An arginine on an exposed strand marks this site on a metal-binding protein from Pseudomonadota. Hydrophobic residues lie beside it, and more arginines stand nearby. The binder is a 67-residue minibinder, and each trial edits the best design so far, called the incumbent. All structures and binding effects described here come from prediction rather than measurement.

Target sequence: MSTEILVCVLCRPADLPREHPRPGRALLEAVENMALRDGLSFPIRAVECMSGCNRHCTVSLQAHEKFTYMFGDLAADETSAEQILVCAQLHQNSADGLISRDLRPERLRQGILARIPSISLKPIG

Starting binder: GLKRFRVRALKEEGMILVFRNARLLGEEHDPDEEGVVTLYVEALSEDIARFDVKTQVDEILEWEEIQ

Here is the predicted structure of the unmutated complex.
């Protein structure tokens, strides 16, 4: 199943003036533009809050019957956008959505806020 | 009967642990080693506890069944 990329568009650094564009919107646009440029067809969605504002920017990767990752501490730049897309490809190619730390791009090796099991994943006892 | 385990593991700092089948009774951070935690886990079997811990930590360092 295709991995969906969720980008929080409301999060901002505490020191950013309120009238300036939010970094999450900029990150969303960077991810969208890079996916289009590189021919990647991931669904990309803006979300208004994932309760990670203290760890902005935040992004989630999710798919049917796979673990959901929530990442924080990402920057609104092309490097983060590129690494999010690499990680989304890893997630899509993983049967249960788990991605070993060694395979994740540098900015996504740390900053995991949560790794949430899907409803359908159960151990075989 | 439920079984209990004490587990030392490498875990991402600030990450919330989400167990589906086991119960997390407690989490203690090692004051001397960054990223190392001790988890107290309760589950119907060791296999259940290991699955939940394995999917949430980077590496299991020590595993012990306790009373």

In the starting model, a binder loop runs along the target strand, pairing the backbone of its Ile16 with the target's Leu113. The binder's first helix approaches that strand's arginine, Arg115.

## Trial 1: E12A

The binder's loop residue Glu12 forms a salt bridge with the target's Arg101, packs against Gln110 and hydrogen-bonds to the Gly111 backbone. The E12A variant has higher predicted affinity than the starting design and becomes the incumbent.

Ala12 only grazes the target, but the binder's Gly14 gains a backbone hydrogen bond to the target's Arg55, and Met15 adds packing on the target's Leu113 and Ala114. The shorter side chain may let the loop settle closer, outweighing the lost salt bridge.

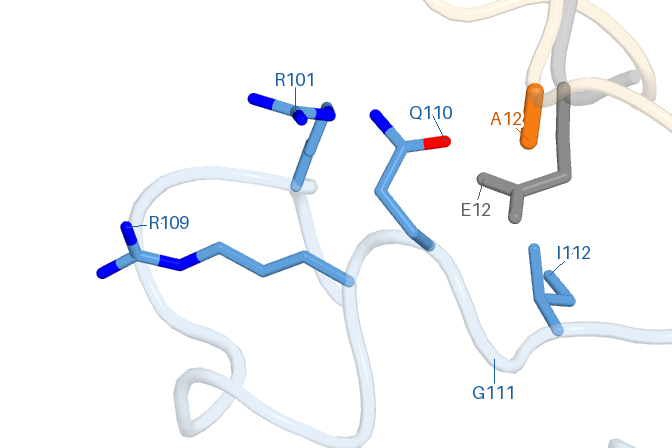
E12A near the target's Arg101 and Arg109 through Ile112, with the old side chain gray, the new one orange and target residues blue. The close-ups each come from a single predicted structure, whose polar contacts are dashed; the text follows the consensus of the predictions, so the two can differ.

## Trial 2: T55E

Thr55, in the binder's first helix, rests against the target's Phe67 and Leu98. Predicted binding for T55E is far weaker than for the incumbent, and no reliable pose emerges. This hydrophobic patch probably accommodates threonine's methyl group much better than a longer, charged side chain that prefers water.

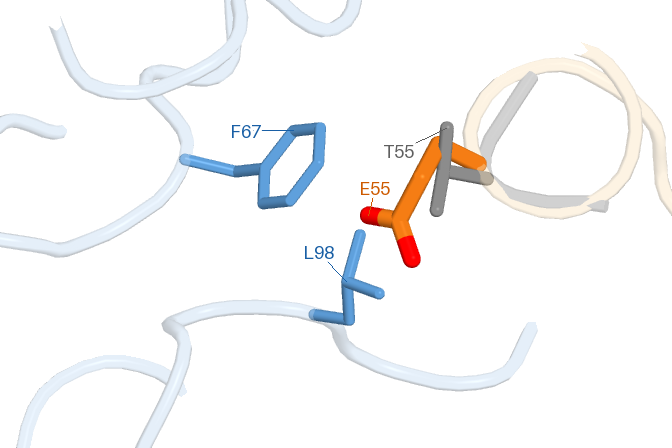
T55E overlaid on the incumbent's pose, beside the target's Phe67 and Leu98.

## Trial 3: F51Q

In the same helix, Phe51 packs against the target's Ile124. Introducing F51Q is expected to leave binding about the same, so the incumbent stays. Gln51 hardly reaches Ile124, which suggests that the aromatic contact contributes little.

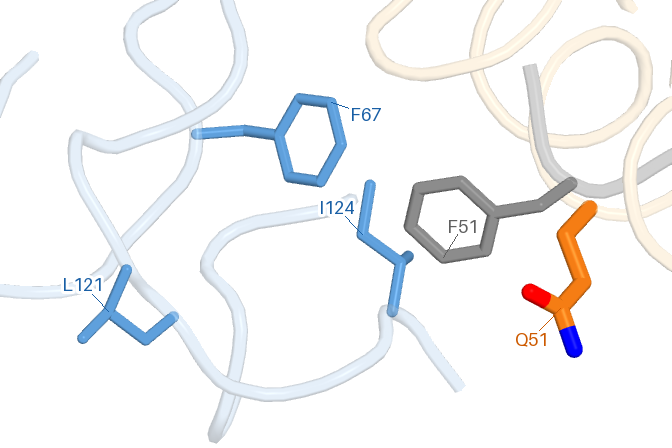
F51Q with the target's Phe67, Leu121 and Ile124.

## Trial 4: E13D+Q56D+V57A

The binder's Glu13 brushes the target's Arg55 and Gln110. Helix residue Gln56 hydrogen-bonds with the target's Arg115, including its backbone, and Val57 grazes that arginine. The combined change seems to hurt predicted binding badly, leaving the pose uncertain. Aspartate may be too short to replace Gln56 and cannot donate a side-chain hydrogen bond, though no edit is isolated here.

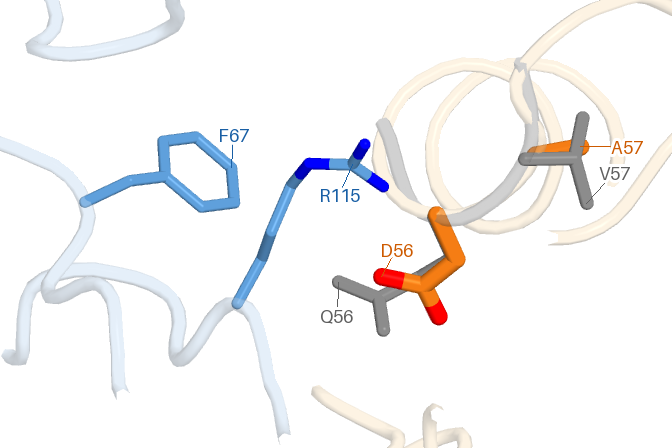
Q56D and V57A overlaid on the incumbent's pose, near the target's Phe67 and Arg115.

## Trial 5: V18I

Val18, in the binder's loop, packs against the target's Pro117. The modelled interaction of V18I keeps roughly the incumbent's strength, and the edit is not retained. Ile18 also reaches the target's Ile116, and the binder's Asp58 gains a salt bridge with Arg104. There appears to be room for another carbon, but the added contacts bring no clear benefit.

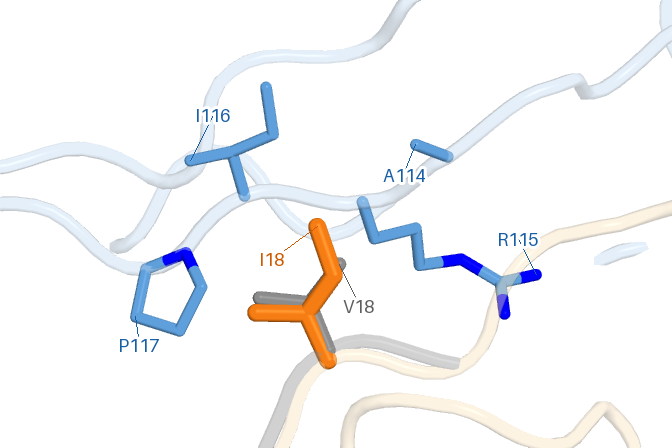
V18I alongside the target's Ala114 through Pro117.

## Trial 6: M15I+Q56R

The binder's Met15 lies along the target from Ile112 to Arg115, while Gln56 hydrogen-bonds with Arg115. The M15I+Q56R variant has much lower predicted affinity than the incumbent and no dependable pose. A branched isoleucine could crowd the strand, or the new arginine could repel Arg115. The trial cannot separate these explanations.

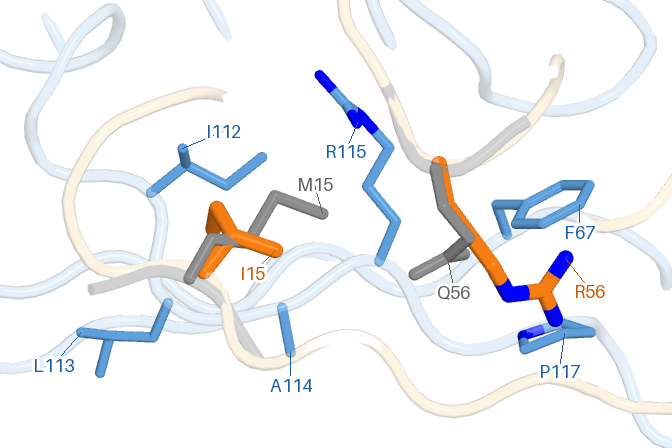
M15I and Q56R overlaid on the incumbent's pose, with the target's Phe67 and Ile112 through Arg115.

## Trial 7: L10I+M15L+L39F

These edits again replace Met15, together with the binder's strand residues Leu10 and Leu39, neither of which touches the target consistently. Computed binding falls far below the incumbent's, and the binder cannot be placed with confidence. Leucine may fit poorly where flexible methionine lies, or the strand edits may disturb the binder's own packing.

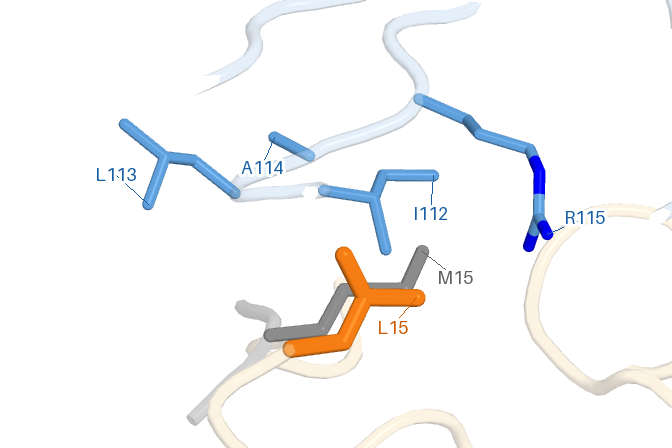
M15L overlaid on the incumbent's pose, against the target's Ile112 through Arg115.

## Trial 8: G14A+N21D+F51S

The backbone of the binder's Gly14 hydrogen-bonds to the target's Arg55, Asn21 packs on Pro123, and Phe51 on Ile124. Introducing these edits is predicted to lower binding, and the pose becomes doubtful. Since Phe51 has already proved replaceable, suspicion leans toward the loop edits. Glycine, for instance, permits backbone angles that alanine resists.

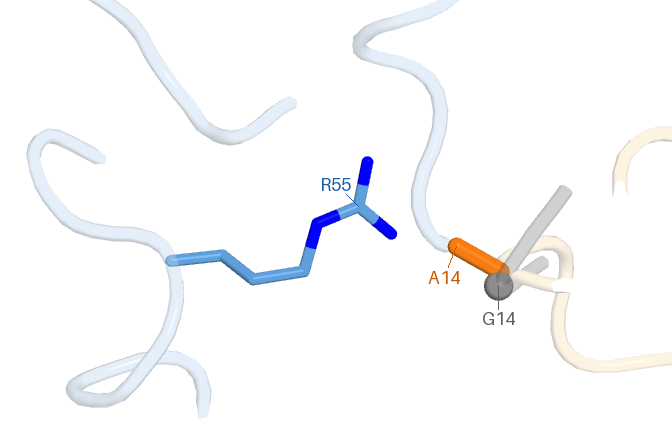
G14A overlaid on the incumbent's pose, near the target's Arg55.

## Trial 9: M15A+R20Q+F51N

Met15 and Phe51 are edited along with the binder's loop residue Arg20, which packs on the target's Pro117, Ile119 and Leu121 and hydrogen-bonds to the backbone at Ser118, Ile119 and Leu121. The change seems to help predicted binding, and all three edits enter the incumbent.

Ala15 keeps only the Ile112 contact, Gln20 keeps only Pro117, and Asn51 has no lasting partner. The Gly14 hydrogen bond disappears, while the binder's Asp58 gains a salt bridge with the target's Arg104. These contacts do not readily explain the gain, although removing a positive charge may suit an arginine-rich target.

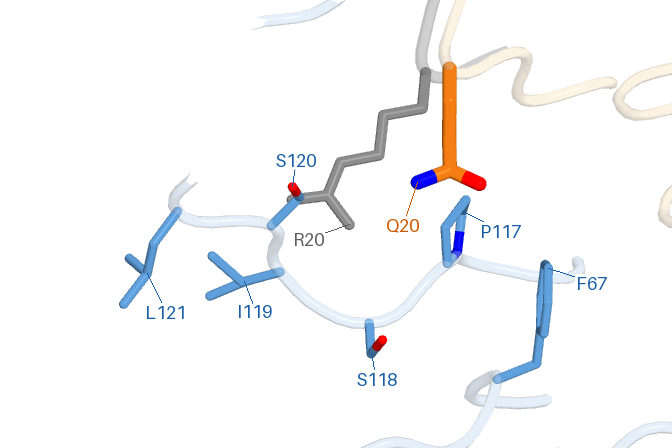
R20Q with the target's Phe67 and Pro117 through Leu121.

## Trial 10: A12D+L17T

The binder's Ala12 now packs against the target's Gln110 and Ile112, and Leu17 has no steady contact. The modelled interaction of A12D+L17T gains strength over the incumbent, so both edits are kept.

Asp12 preserves the packing and adds hydrogen bonds to the Gly111 and Ile112 backbone, while Thr17 stays off the target. The binder's Ala15 and Ile16 gain packing on Leu113 and Ala114, respectively. Aspartate may supply polar contacts without the excess length of the original glutamate, though Thr17 could also help shape the loop.

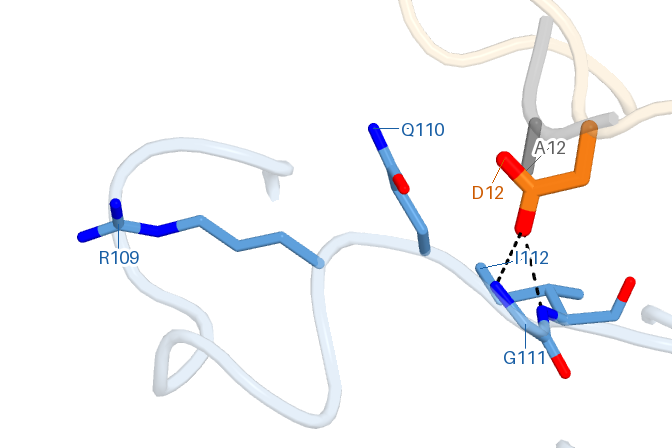
A12D beside the target's Arg109 through Ile112.

## Trial 11: D12N+T55P

The binder's Asp12 holds those backbone hydrogen bonds, and Thr55 sits on the target's Phe67 and Leu98. The D12N+T55P variant has far lower predicted affinity than the incumbent, with no trustworthy pose. Proline could distort the helix at the hydrophobic patch, while asparagine removes a negative charge that may be useful.

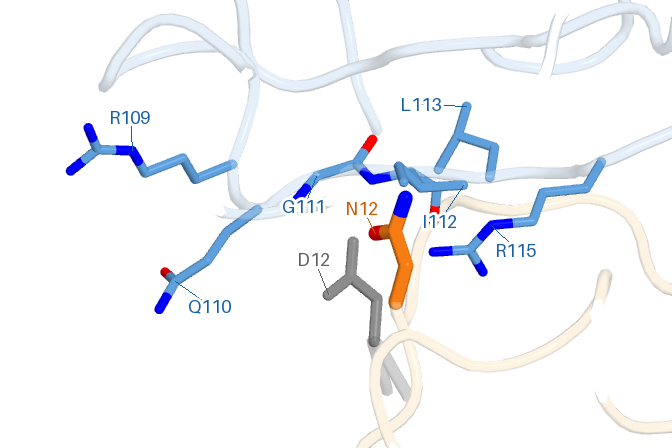
D12N overlaid on the incumbent's pose, near the target's Arg109 through Leu113 and Arg115.

## Trial 12: D12Q+T55L+D58E

Asp12 and Thr55 change again, joined by the binder's strand residue Asp58, which forms salt bridges with the target's Arg101, Arg104 and Arg115. Predicted binding is much weaker than the incumbent's, and the placement is unresolved. Every edit lengthens a side chain, so crowding is plausible. Even with its charge preserved, Glu58 might miss the geometry of the arginine cluster.

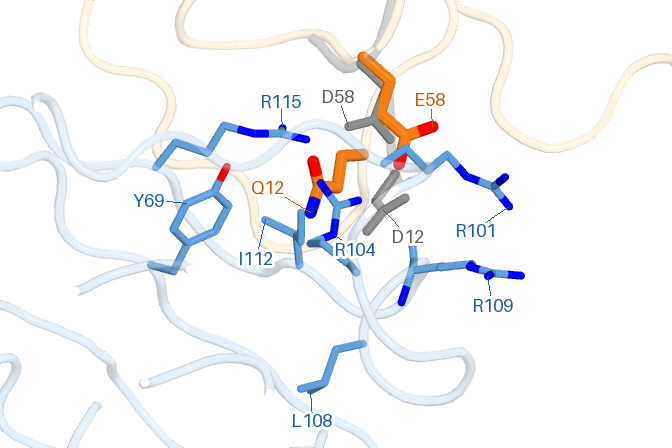
D12Q and D58E overlaid on the incumbent's pose, with target residues including Arg101, Arg104, Ile112 and Arg115.

## Trial 13: E13P+H29P+V57A

The binder's Glu13 barely reaches the target's Arg55, His29 makes no steady contact, and Val57 skims Arg115. Introducing these edits is expected to raise binding, and the variant becomes the incumbent.

Neither proline contacts the target steadily, and Ala57 still skims Arg115. The binder's Asp12 trades its backbone hydrogen bonds and Gln110 packing for a salt bridge with Arg55, despite lying near the target's like-charged Asp73. Pro13 may stiffen the loop in a useful shape. The tolerance of V57A here also points to the other edits as the trouble in trial 4.

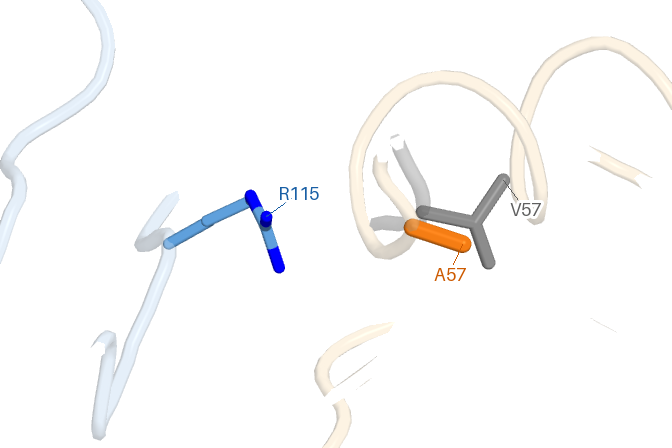
V57A next to the target's Arg115.

## Trial 14: I16V+V18A

The binder's Ile16 pairs its backbone with the target's Leu113 and packs on Ala114, while Val18 covers Pro117. This change seems to hurt predicted binding severely, and no convincing pose remains. Both edits trim hydrophobic side chains, probably weakening the packing that supports the backbone pairing.

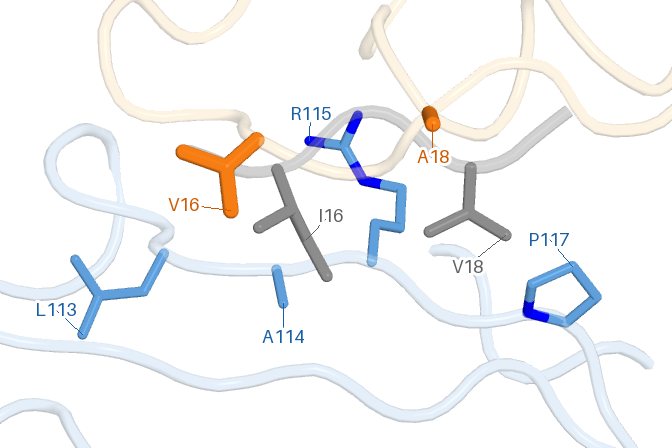
I16V and V18A along the target's Leu113, Ala114, Arg115 and Pro117.

## Trial 15: D12T+I16V+A57K

Ile16 is edited with the binder's Asp12, partner of the target's Arg55, and Ala57, at the edge of Arg115. The modelled interaction loses much of the incumbent's strength and lacks a settled pose. Thr12 cannot form the salt bridge, and Lys57 brings positive charge toward an arginine. I16V is shared with the previous trial, making it suspect without isolating it.

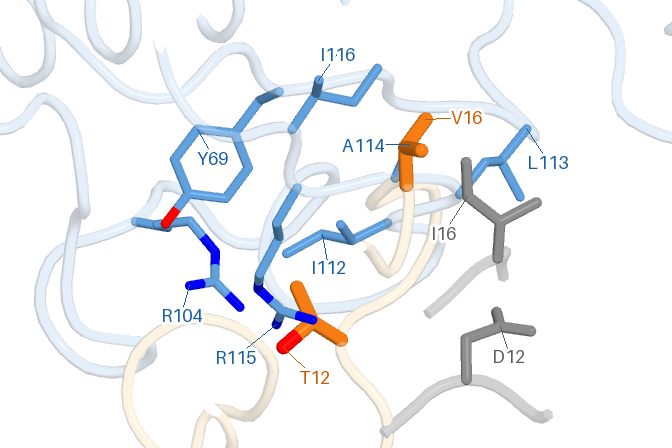
D12T and I16V overlaid on the incumbent's pose, with target residues including Ile112 through Ile116.

## Trial 16: Q20R+T55V

The binder's Gln20 packs on the target's Pro117, and Thr55 on Phe67 and Leu98. The Q20R+T55V variant has much lower predicted affinity than the incumbent. Both new residues keep these partners, so the contacts do not explain the drop. The restored positive charge may be costly, or threonine's hydroxyl may matter in a way that similarly shaped valine cannot reproduce.

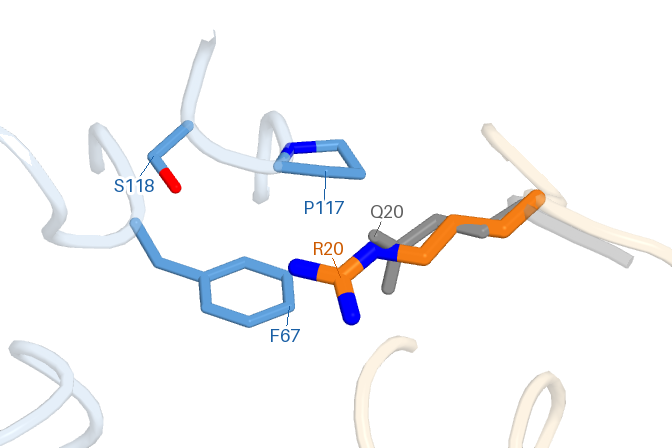
Q20R with the target's Phe67, Pro117 and Ser118.

## What the target wants

The best design comes from trial 13. It has a confidently modelled interface and far better predicted binding than the start, from which it differs by E12D+E13P+M15A+L17T+R20Q+H29P+F51N+V57A.

Final binder: GLKRFRVRALKDPGAITVFQNARLLGEEPDPDEEGVVTLYVEALSEDIARNDVKTQADEILEWEEIQ

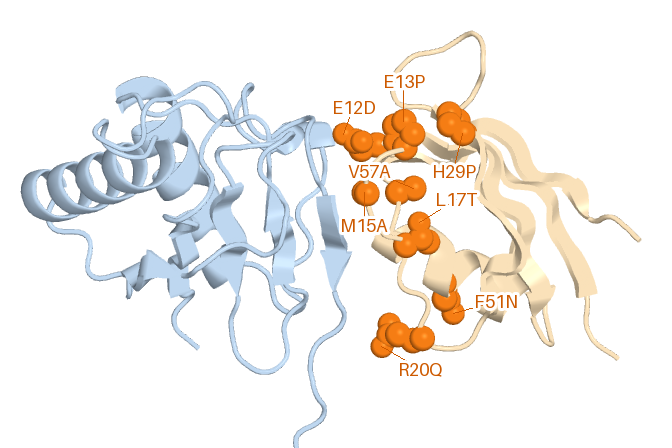
The final complex, with the target pale blue, the binder pale orange and side chains that differ from the start as orange spheres.

The predictions favor a binder loop fitted closely to the target strand, with Ile16 paired to Leu113 and valine or isoleucine at position 18 against Pro117. Short side chains suit binder positions 12 and 15, with Asp12 reaching the target's Arg55 and Ala15 resting on Leu113.

They also favor keeping the binder's Thr55 on Phe67 and Leu98, Gln56 bonded to the Arg115 backbone, and Asp58 among Arg101, Arg104 and Arg115. Position 51 needs no aromatic ring, and neutral glutamine serves at position 20.

The changes to avoid are replacing Thr55 or Gln56, trimming positions 16 and 18 together, and adding positive charge near the target's arginines. Apart from T55E, these warnings rest on combined edits, so each residue's share remains uncertain.